Designing a minibinder against the Trichuris molybdopterin synthase sulfur carrier subunit

The target is the molybdopterin synthase sulfur carrier subunit from Trichuris.

Target sequence: MDVDASTEQSQIFVKLLFFASARELAHCSSVRLPISIQAAHRKLTGGELKAFIVERFPRLTSIAESCLLAVALNYVDTDDSVELYDGVEVALIPPISGG

Starting binder sequence: SPNRPVSMASIIRAFEEYFERRGLGSEAFEEFLGRIGRYLMQDFARYVRQEEALRDLEEFLEELAREGVDLLKISFADFKERFKEFRRRRRRLQ

Co-folded model of the target and the binder:
Amino acid sequence: MDVDASTEQSQIFVKLLFFASARELAHCSSVRLPISIQAAHRKLTGGELKAFIVERFPRLTSIAESCLLAVALNYVDTDDSVELYDGVEVALIPPISGG
Amino acid sequence: SPNRPVSMASIIRAFEEYFERRGLGSEAFEEFLGRIGRYLMQDFARYVRQEEALRDLEEFLEELAREGVDLLKISFADFKERFKEFRRRRRRLQ
């Protein structure tokens, strides 16, 4: 029953923005990050979203645990549930205290 | 001029532009975030509903940069008091 390709072919695009040292490591200020509609419906946690970002931007690995994540108007902690929709802005904020 | 939705990313960008205008690097911005910046941004986000507040913030930070006001030394309360006064001045001119 994994032949229903319509759900796996649908994507949303998140606007991912990088700041300060995260921007330096990513070598860009922003990117449209495709996320499958299935992943978006699953209600990722902040930790899962951050891991997904690092998977696409492995240069961020060294700072990822210490980065602060913001989705729309809210900071998002590791265990917080995240609502993703097309065009939502996601900010990856550099380490504040750590490493 | 269309209303631009406010996001944490747009608020963060406004503060980062201050540091860019001052010729300060990522370490200074990150020091600001650690001290008071993330709390100021969260506080600002909680009651901002319209683009006009973001534009006021952007213009205020631009003014602070031009005046050489040091965000690494300013207190949370002093920042908020100055922003409140800036917005009062703007409303009087409208």

All structures here are model-generated, and all effects on binding are predicted from them rather than measured.

The first trial makes the binder edits Ser1Gly, Arg22Gln and Gly34Ser. Of the original residues, only Gly34 reaches the target, grazing its Ile96. Predicted binding is much weaker, so the starting design remains the parent sequence. Ser34 brushes target Pro95, Ile96 and Ser97, which does little to explain the loss.

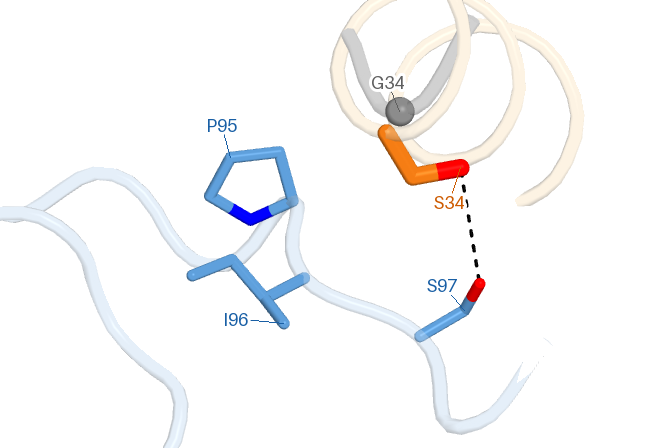
Gly34Ser beside target Pro95, Ile96 and Ser97, with the old residue gray, the new one orange and the target blue. Only one of the repeated predictions is pictured each time, with dashes for its possible hydrogen bonds; the text goes by what most predictions agree on, which may be fewer bonds.

Trial 2 combines Ser7Ala, Arg38Ala and Met41Thr. Ser7 hydrogen-bonds to target Glu89, Arg38 lies against target Leu68, Tyr75 and Ile96, and Met41 grazes that tyrosine. Predicted affinity decreases sharply. Thr41 gains a hydrogen bond to the tyrosine, but both alanines lose theirs and Ala38 touches only that residue, which probably outweighs the gain.

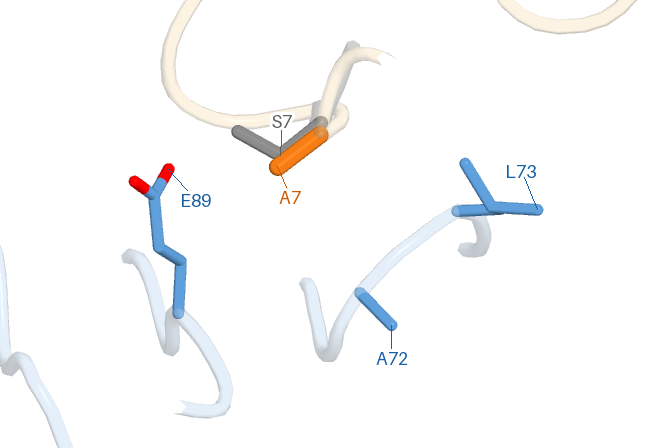
Ser7Ala near target Ala72, Leu73 and Glu89.

Trial 3 pairs Ile12Ala with Glu31Arg. Ile12, in helix 1, rests on target Phe19 and Ile93, while Glu31, in helix 2, has no lasting partner. The modelled interaction gets stronger, and both edits enter the parent sequence. Ala12 still meets target Phe19, Arg31 reaches target Ile96, and binder Glu30 adds packing with target Pro95 and Ile96 and a backbone hydrogen bond to the latter. Helix 2 seems to sit better against this target loop, though either edit could be responsible.

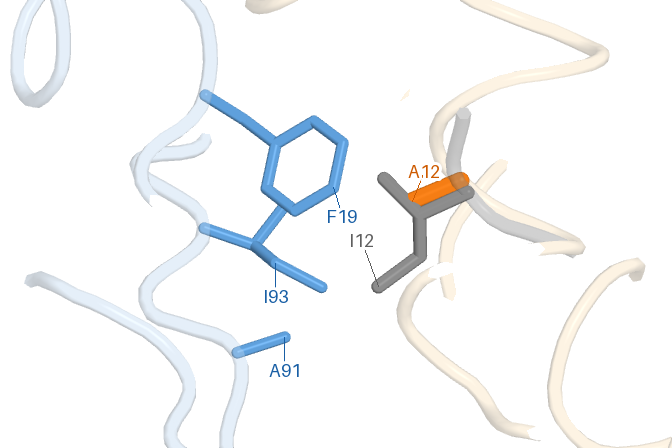
Ile12Ala with target Phe19, Ala91 and Ile93.

Trial 4 tests Val6Leu and Ala9Trp. Val6, in a loop, touches target Leu73, and Ala9, in helix 1, faces target Leu17 and Phe19. The pair is expected to reduce affinity greatly. Leu6 loses contact, while Trp9 spreads across the target's strands and hydrogen-bonds to its Ala72 backbone. Binder Met8 loses its own bond to that backbone, suggesting that the bulky indole displaces a useful neighbor.

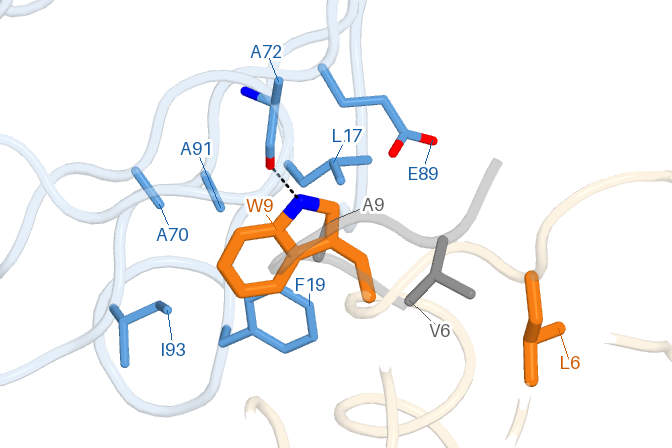
Ala9Trp and Val6Leu with target Leu17, Phe19, Ala72 and Glu89.

In trial 5, helix 2 receives Glu30Pro and Leu33Phe. Glu30 hydrogen-bonds to target Ser21 and lines the target's Pro94–Ile96 loop, and Leu33 covers target Ile93 and Pro95. The modelled interaction gets much weaker. Proline cannot supply the bonds to target Ser21 and may distort the helix. Phe33 retains only target Ile93, and binder Ser26 loses its hydrogen bond to target Glu24.

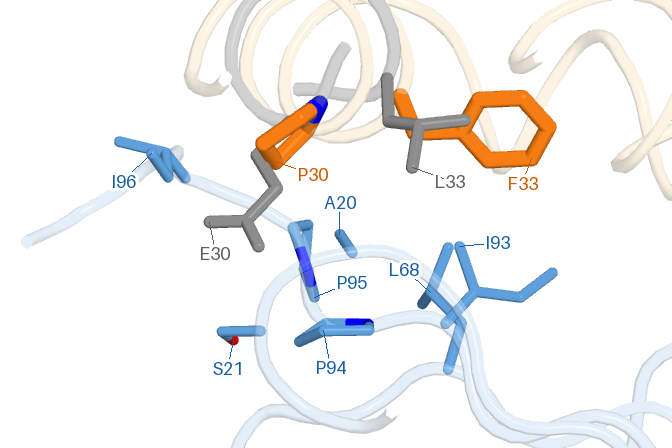
Glu30Pro and Leu33Phe with target Ser21 and Ile93 through Ile96.

Trial 6 makes Met8Leu and Ala9Trp. Met8 sits against target Ala70 and Tyr75 and shares a backbone hydrogen bond with target Ala72, while Ala9 faces target Leu17 and Phe19. Predicted binding is far weaker. No reliable bound arrangement emerges, so crowding by the tryptophan is only a guess.

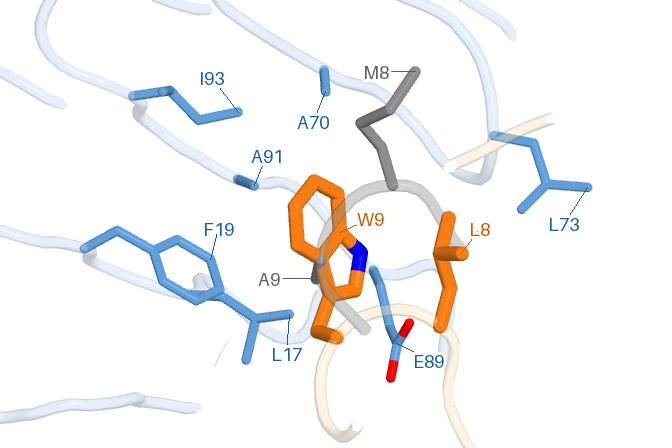
Ala9Trp and Met8Leu with target Leu17, Phe19, Ala70 and Leu73.

Trial 7 changes helix 3 with Arg38Tyr and Met41Val. Arg38 leans on target Leu68 and Tyr75, and Met41 skims target Tyr75 and Ile93. Predicted affinity decreases steeply. The binder cannot be placed with confidence, so contacts offer no explanation, although valine is generally a poorer helix former than methionine.

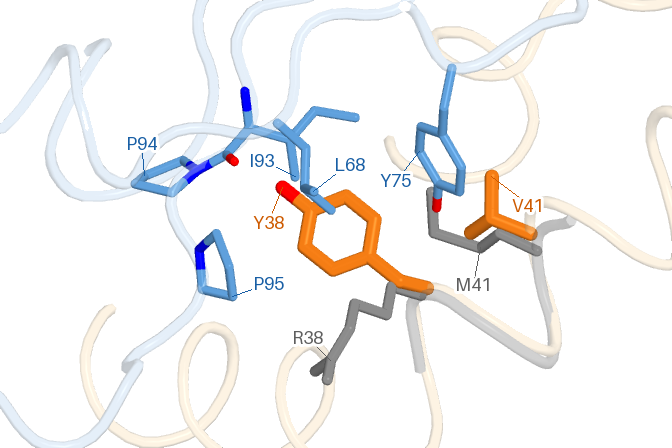
Arg38Tyr and Met41Val overlaid on the parent's pose, near target Leu68, Tyr75 and Ile93.

Trial 8 brings Ala28Gly, Leu33Met and Gly37Pro. Leu33 contacts target Ile93 and Pro95, whereas Ala28 and the loop residue Gly37 have no steady partners. Predicted binding is stronger, and all three edits join the parent sequence. Met33 stays on target Ile93, which binder Phe29 now also reaches. Salt bridges link binder Glu20 to target Arg23 and binder Arg38 to target Asp77, although some contact with target Tyr75 is lost. A flexible methionine or a proline-stiffened loop may help the helices settle, but their effects are not separated.

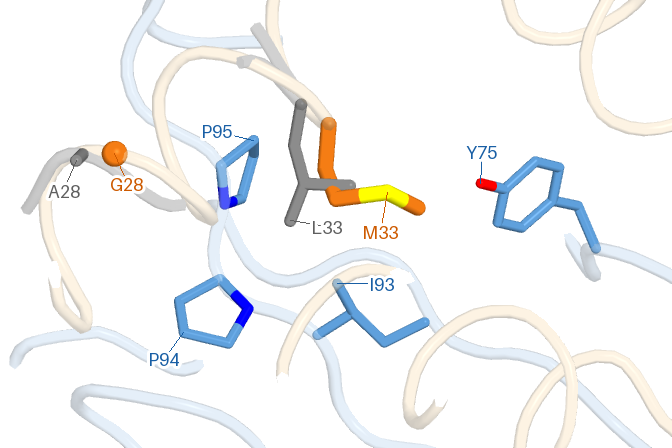
Leu33Met and Ala28Gly with target Tyr75, Ile93, Pro94 and Pro95.

Trial 9 combines Ala9Trp, Arg38Met and Arg46Trp. Ala9 faces target Leu17 and Phe19, Arg38 engages target Leu68, Tyr75 and Asp77, and Arg46 grazes target Leu73 and Asn74. The set is expected to reduce affinity substantially. Met38 keeps only the tyrosine, and Trp46 finds no stable partner. Trp9 again gains contacts as binder Ser7 and Met8 lose some, consistent with crowding.

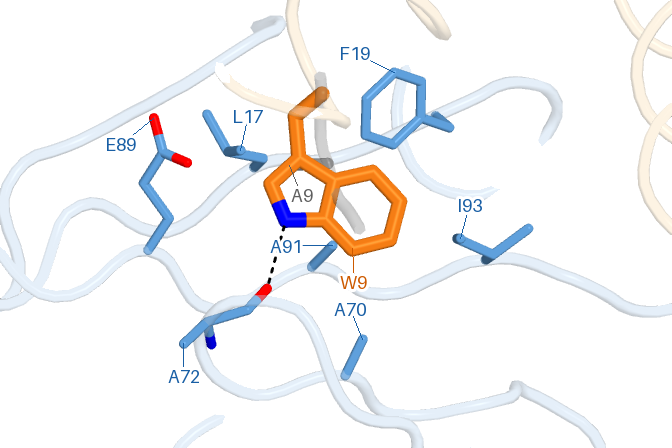
Ala9Trp among target Leu17, Phe19, Ala70 and Ala72.

Trial 10 introduces Ser10Asp, Phe29Trp and Glu30Asp. Ser10 brushes target Glu89, Phe29 covers target Phe19, Ala20 and Ile93, and Glu30 spans target Ser21 and the Pro94–Ile96 loop. The modelled interaction gets far weaker. Trp29 keeps the same partners, but Asp10 puts negative charge beside target Glu89, and Asp30 appears too short to maintain the hydrogen bonds.

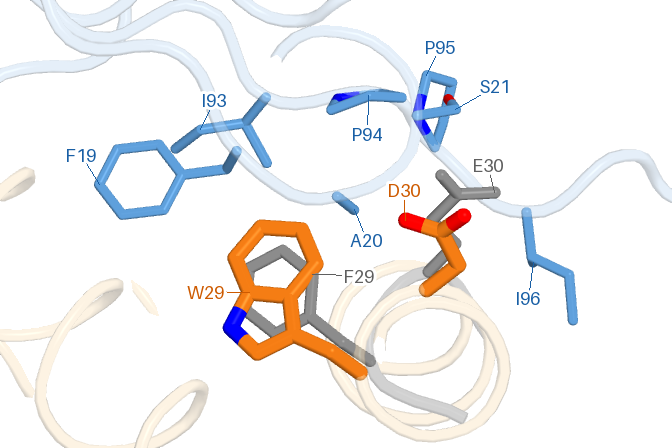
Glu30Asp and Phe29Trp with target Phe19, Ala20, Ser21 and Ile93 through Ile96.

Trial 11 makes Ala9Ile, Arg31Val and Met33Trp. Ala9 meets target Leu17 and Phe19, Arg31 target Ile96, and Met33 target Ile93. Predicted affinity decreases greatly. The new residues keep those partners, with Ile9 reaching further and Trp33 hydrogen-bonding to target Tyr75. However, binder Ser7 and Met8 lose packing and binder Glu30 loses its backbone bond to target Ile96, so the added bulk may push the binder out of place.

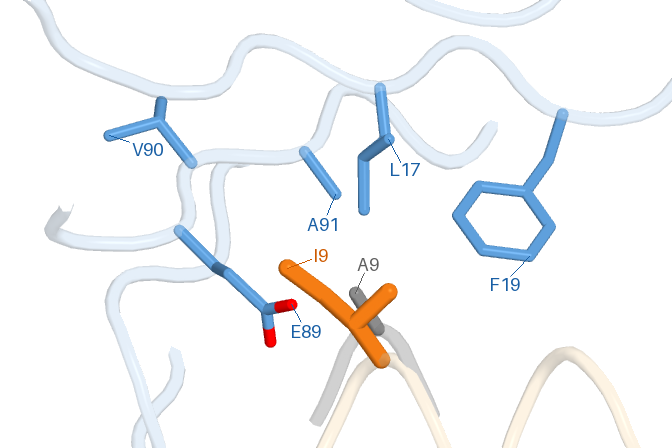
Ala9Ile with target Leu17, Phe19, Glu89, Val90 and Ala91.

Trial 12 tests Met8Lys, Phe29Ser and Glu30Gln. Met8 nestles among target Ala70, Leu73 and Tyr75, Phe29 covers target Phe19, Ala20 and Ile93, and Glu30 bonds to target Ser21 and Ile96. Predicted binding is much weaker. The model finds no convincing complex, plausibly because polar side chains replace two hydrophobic anchors.

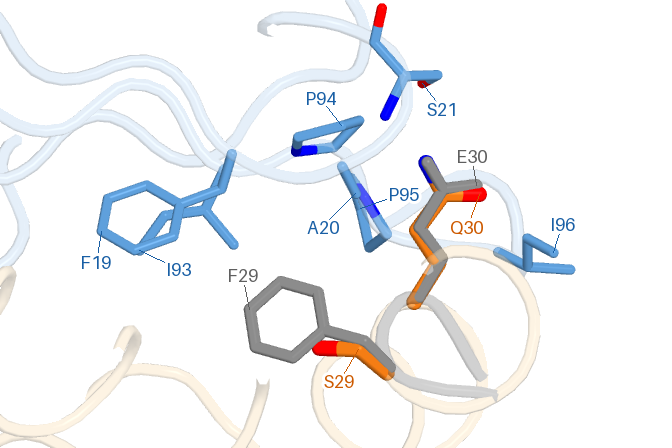
Glu30Gln and Phe29Ser overlaid on the parent's pose, near target Phe19, Ser21, Ile93 and Ile96.

Trial 13 applies Ala12Leu, Glu20Asp and Phe29Leu. Ala12 and Phe29 share target Phe19 and Ile93, while Glu20 pairs with target Arg23. The modelled interaction gets weaker. Leu12 gains no partners, Asp20 loses the salt bridge, and Leu29 holds only target Phe19. Shorter reach at positions 20 and 29 may contribute, as may extra bulk at 12.

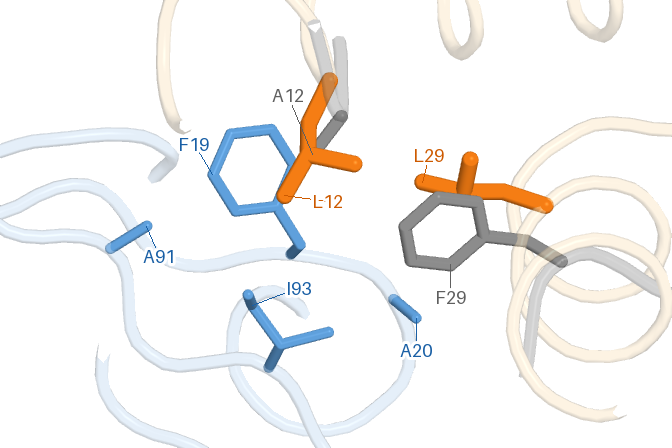
Phe29Leu and Ala12Leu with target Phe19, Ala20, Ala91 and Ile93.

Trial 14 combines Val6Asp, Glu16Gln and Glu30Asp. Val6 now only grazes target Leu73, Glu16 forms a salt bridge with target Arg23, and Glu30 bonds to target Ser21 and Ile96. Predicted affinity decreases sharply. Gln16 loses the bridge, and Asp30 again makes only glancing contact, which suggests that negative charge at position 30 needs glutamate's length.

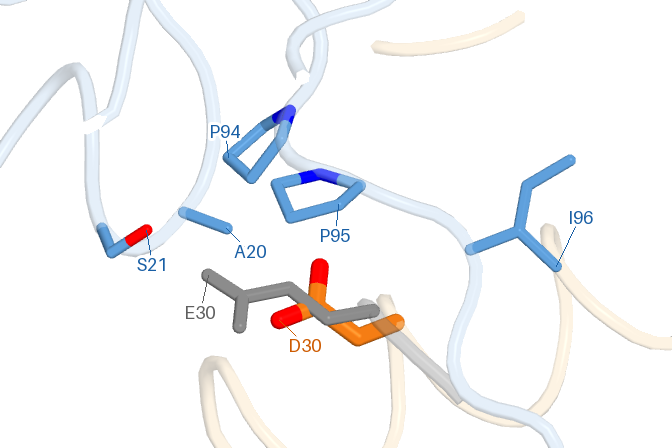
Glu30Asp with target Ala20, Ser21 and Pro94 through Ile96.

Trial 15 pairs Glu16Ala with Arg38Thr. Glu16 engages target Phe19, Ala20 and Arg23, and Arg38 engages target Leu68, Tyr75 and Asp77. Predicted binding is essentially unchanged, and the parent sequence is retained. Ala16 just brushes the phenylalanine, while Thr38 preserves packing against the leucine and tyrosine. Both salt bridges therefore look dispensable, and contact with target Leu68, which Ala38 and Met38 lack, may matter more.

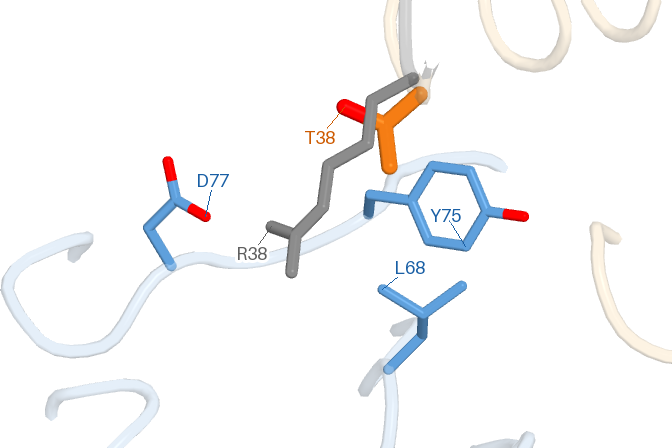
Arg38Thr with target Leu68, Tyr75 and Asp77.

Trial 16 makes Gln42Asn and Ala45Leu in helix 3. Gln42 hydrogen-bonds to target Asn74 and the backbone of target Leu73 and Tyr75, and Ala45 rests on that leucine. The pair is expected to reduce affinity. Asn42 keeps only the bond to the tyrosine, Leu45 adds no partners, and binder Ser7 and Arg38 lose packing. The shorter amide, the larger leucine or both may be responsible.

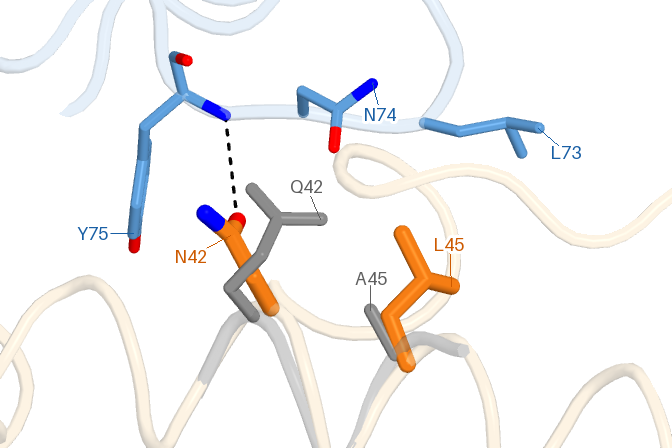
Gln42Asn and Ala45Leu with target Leu73, Asn74 and Tyr75.

The best design carries Ile12Ala, Ala28Gly, Glu31Arg, Leu33Met and Gly37Pro. Its interface is confidently modelled, and its predicted binding is much stronger than that of the starting design.

Final binder sequence: SPNRPVSMASIARAFEEYFERRGLGSEGFERFMGRIPRYLMQDFARYVRQEEALRDLEEFLEELAREGVDLLKISFADFKERFKEFRRRRRRLQ

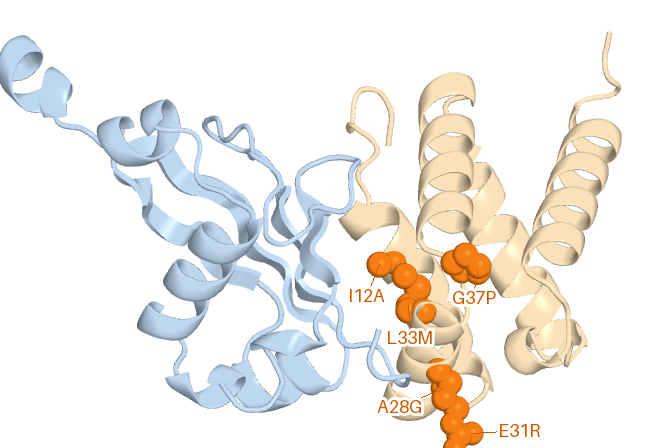
The final complex, with the target pale blue, the binder pale orange and the changed side chains as orange spheres.

The predictions favor a binder that covers the target's hydrophobic strands without overfilling the interface. On the binder, that means nonpolar Met8, Phe29 and Met33, with small residues at positions 9 and 12 opposite target Phe19. Around them, polar side chains need the right reach: Glu30 to target Ser21, Gln42 to the target's Leu73–Tyr75 loop, Ser7 to target Glu89 and probably Glu20 to target Arg23. Binder position 38 appears to need packing against target Leu68 and Tyr75 more than charge. Although no edit is tested alone, the predictions argue against bulk at position 9, shortening Glu30, polar replacements for the hydrophobic anchors, and negative charge beside target Glu89.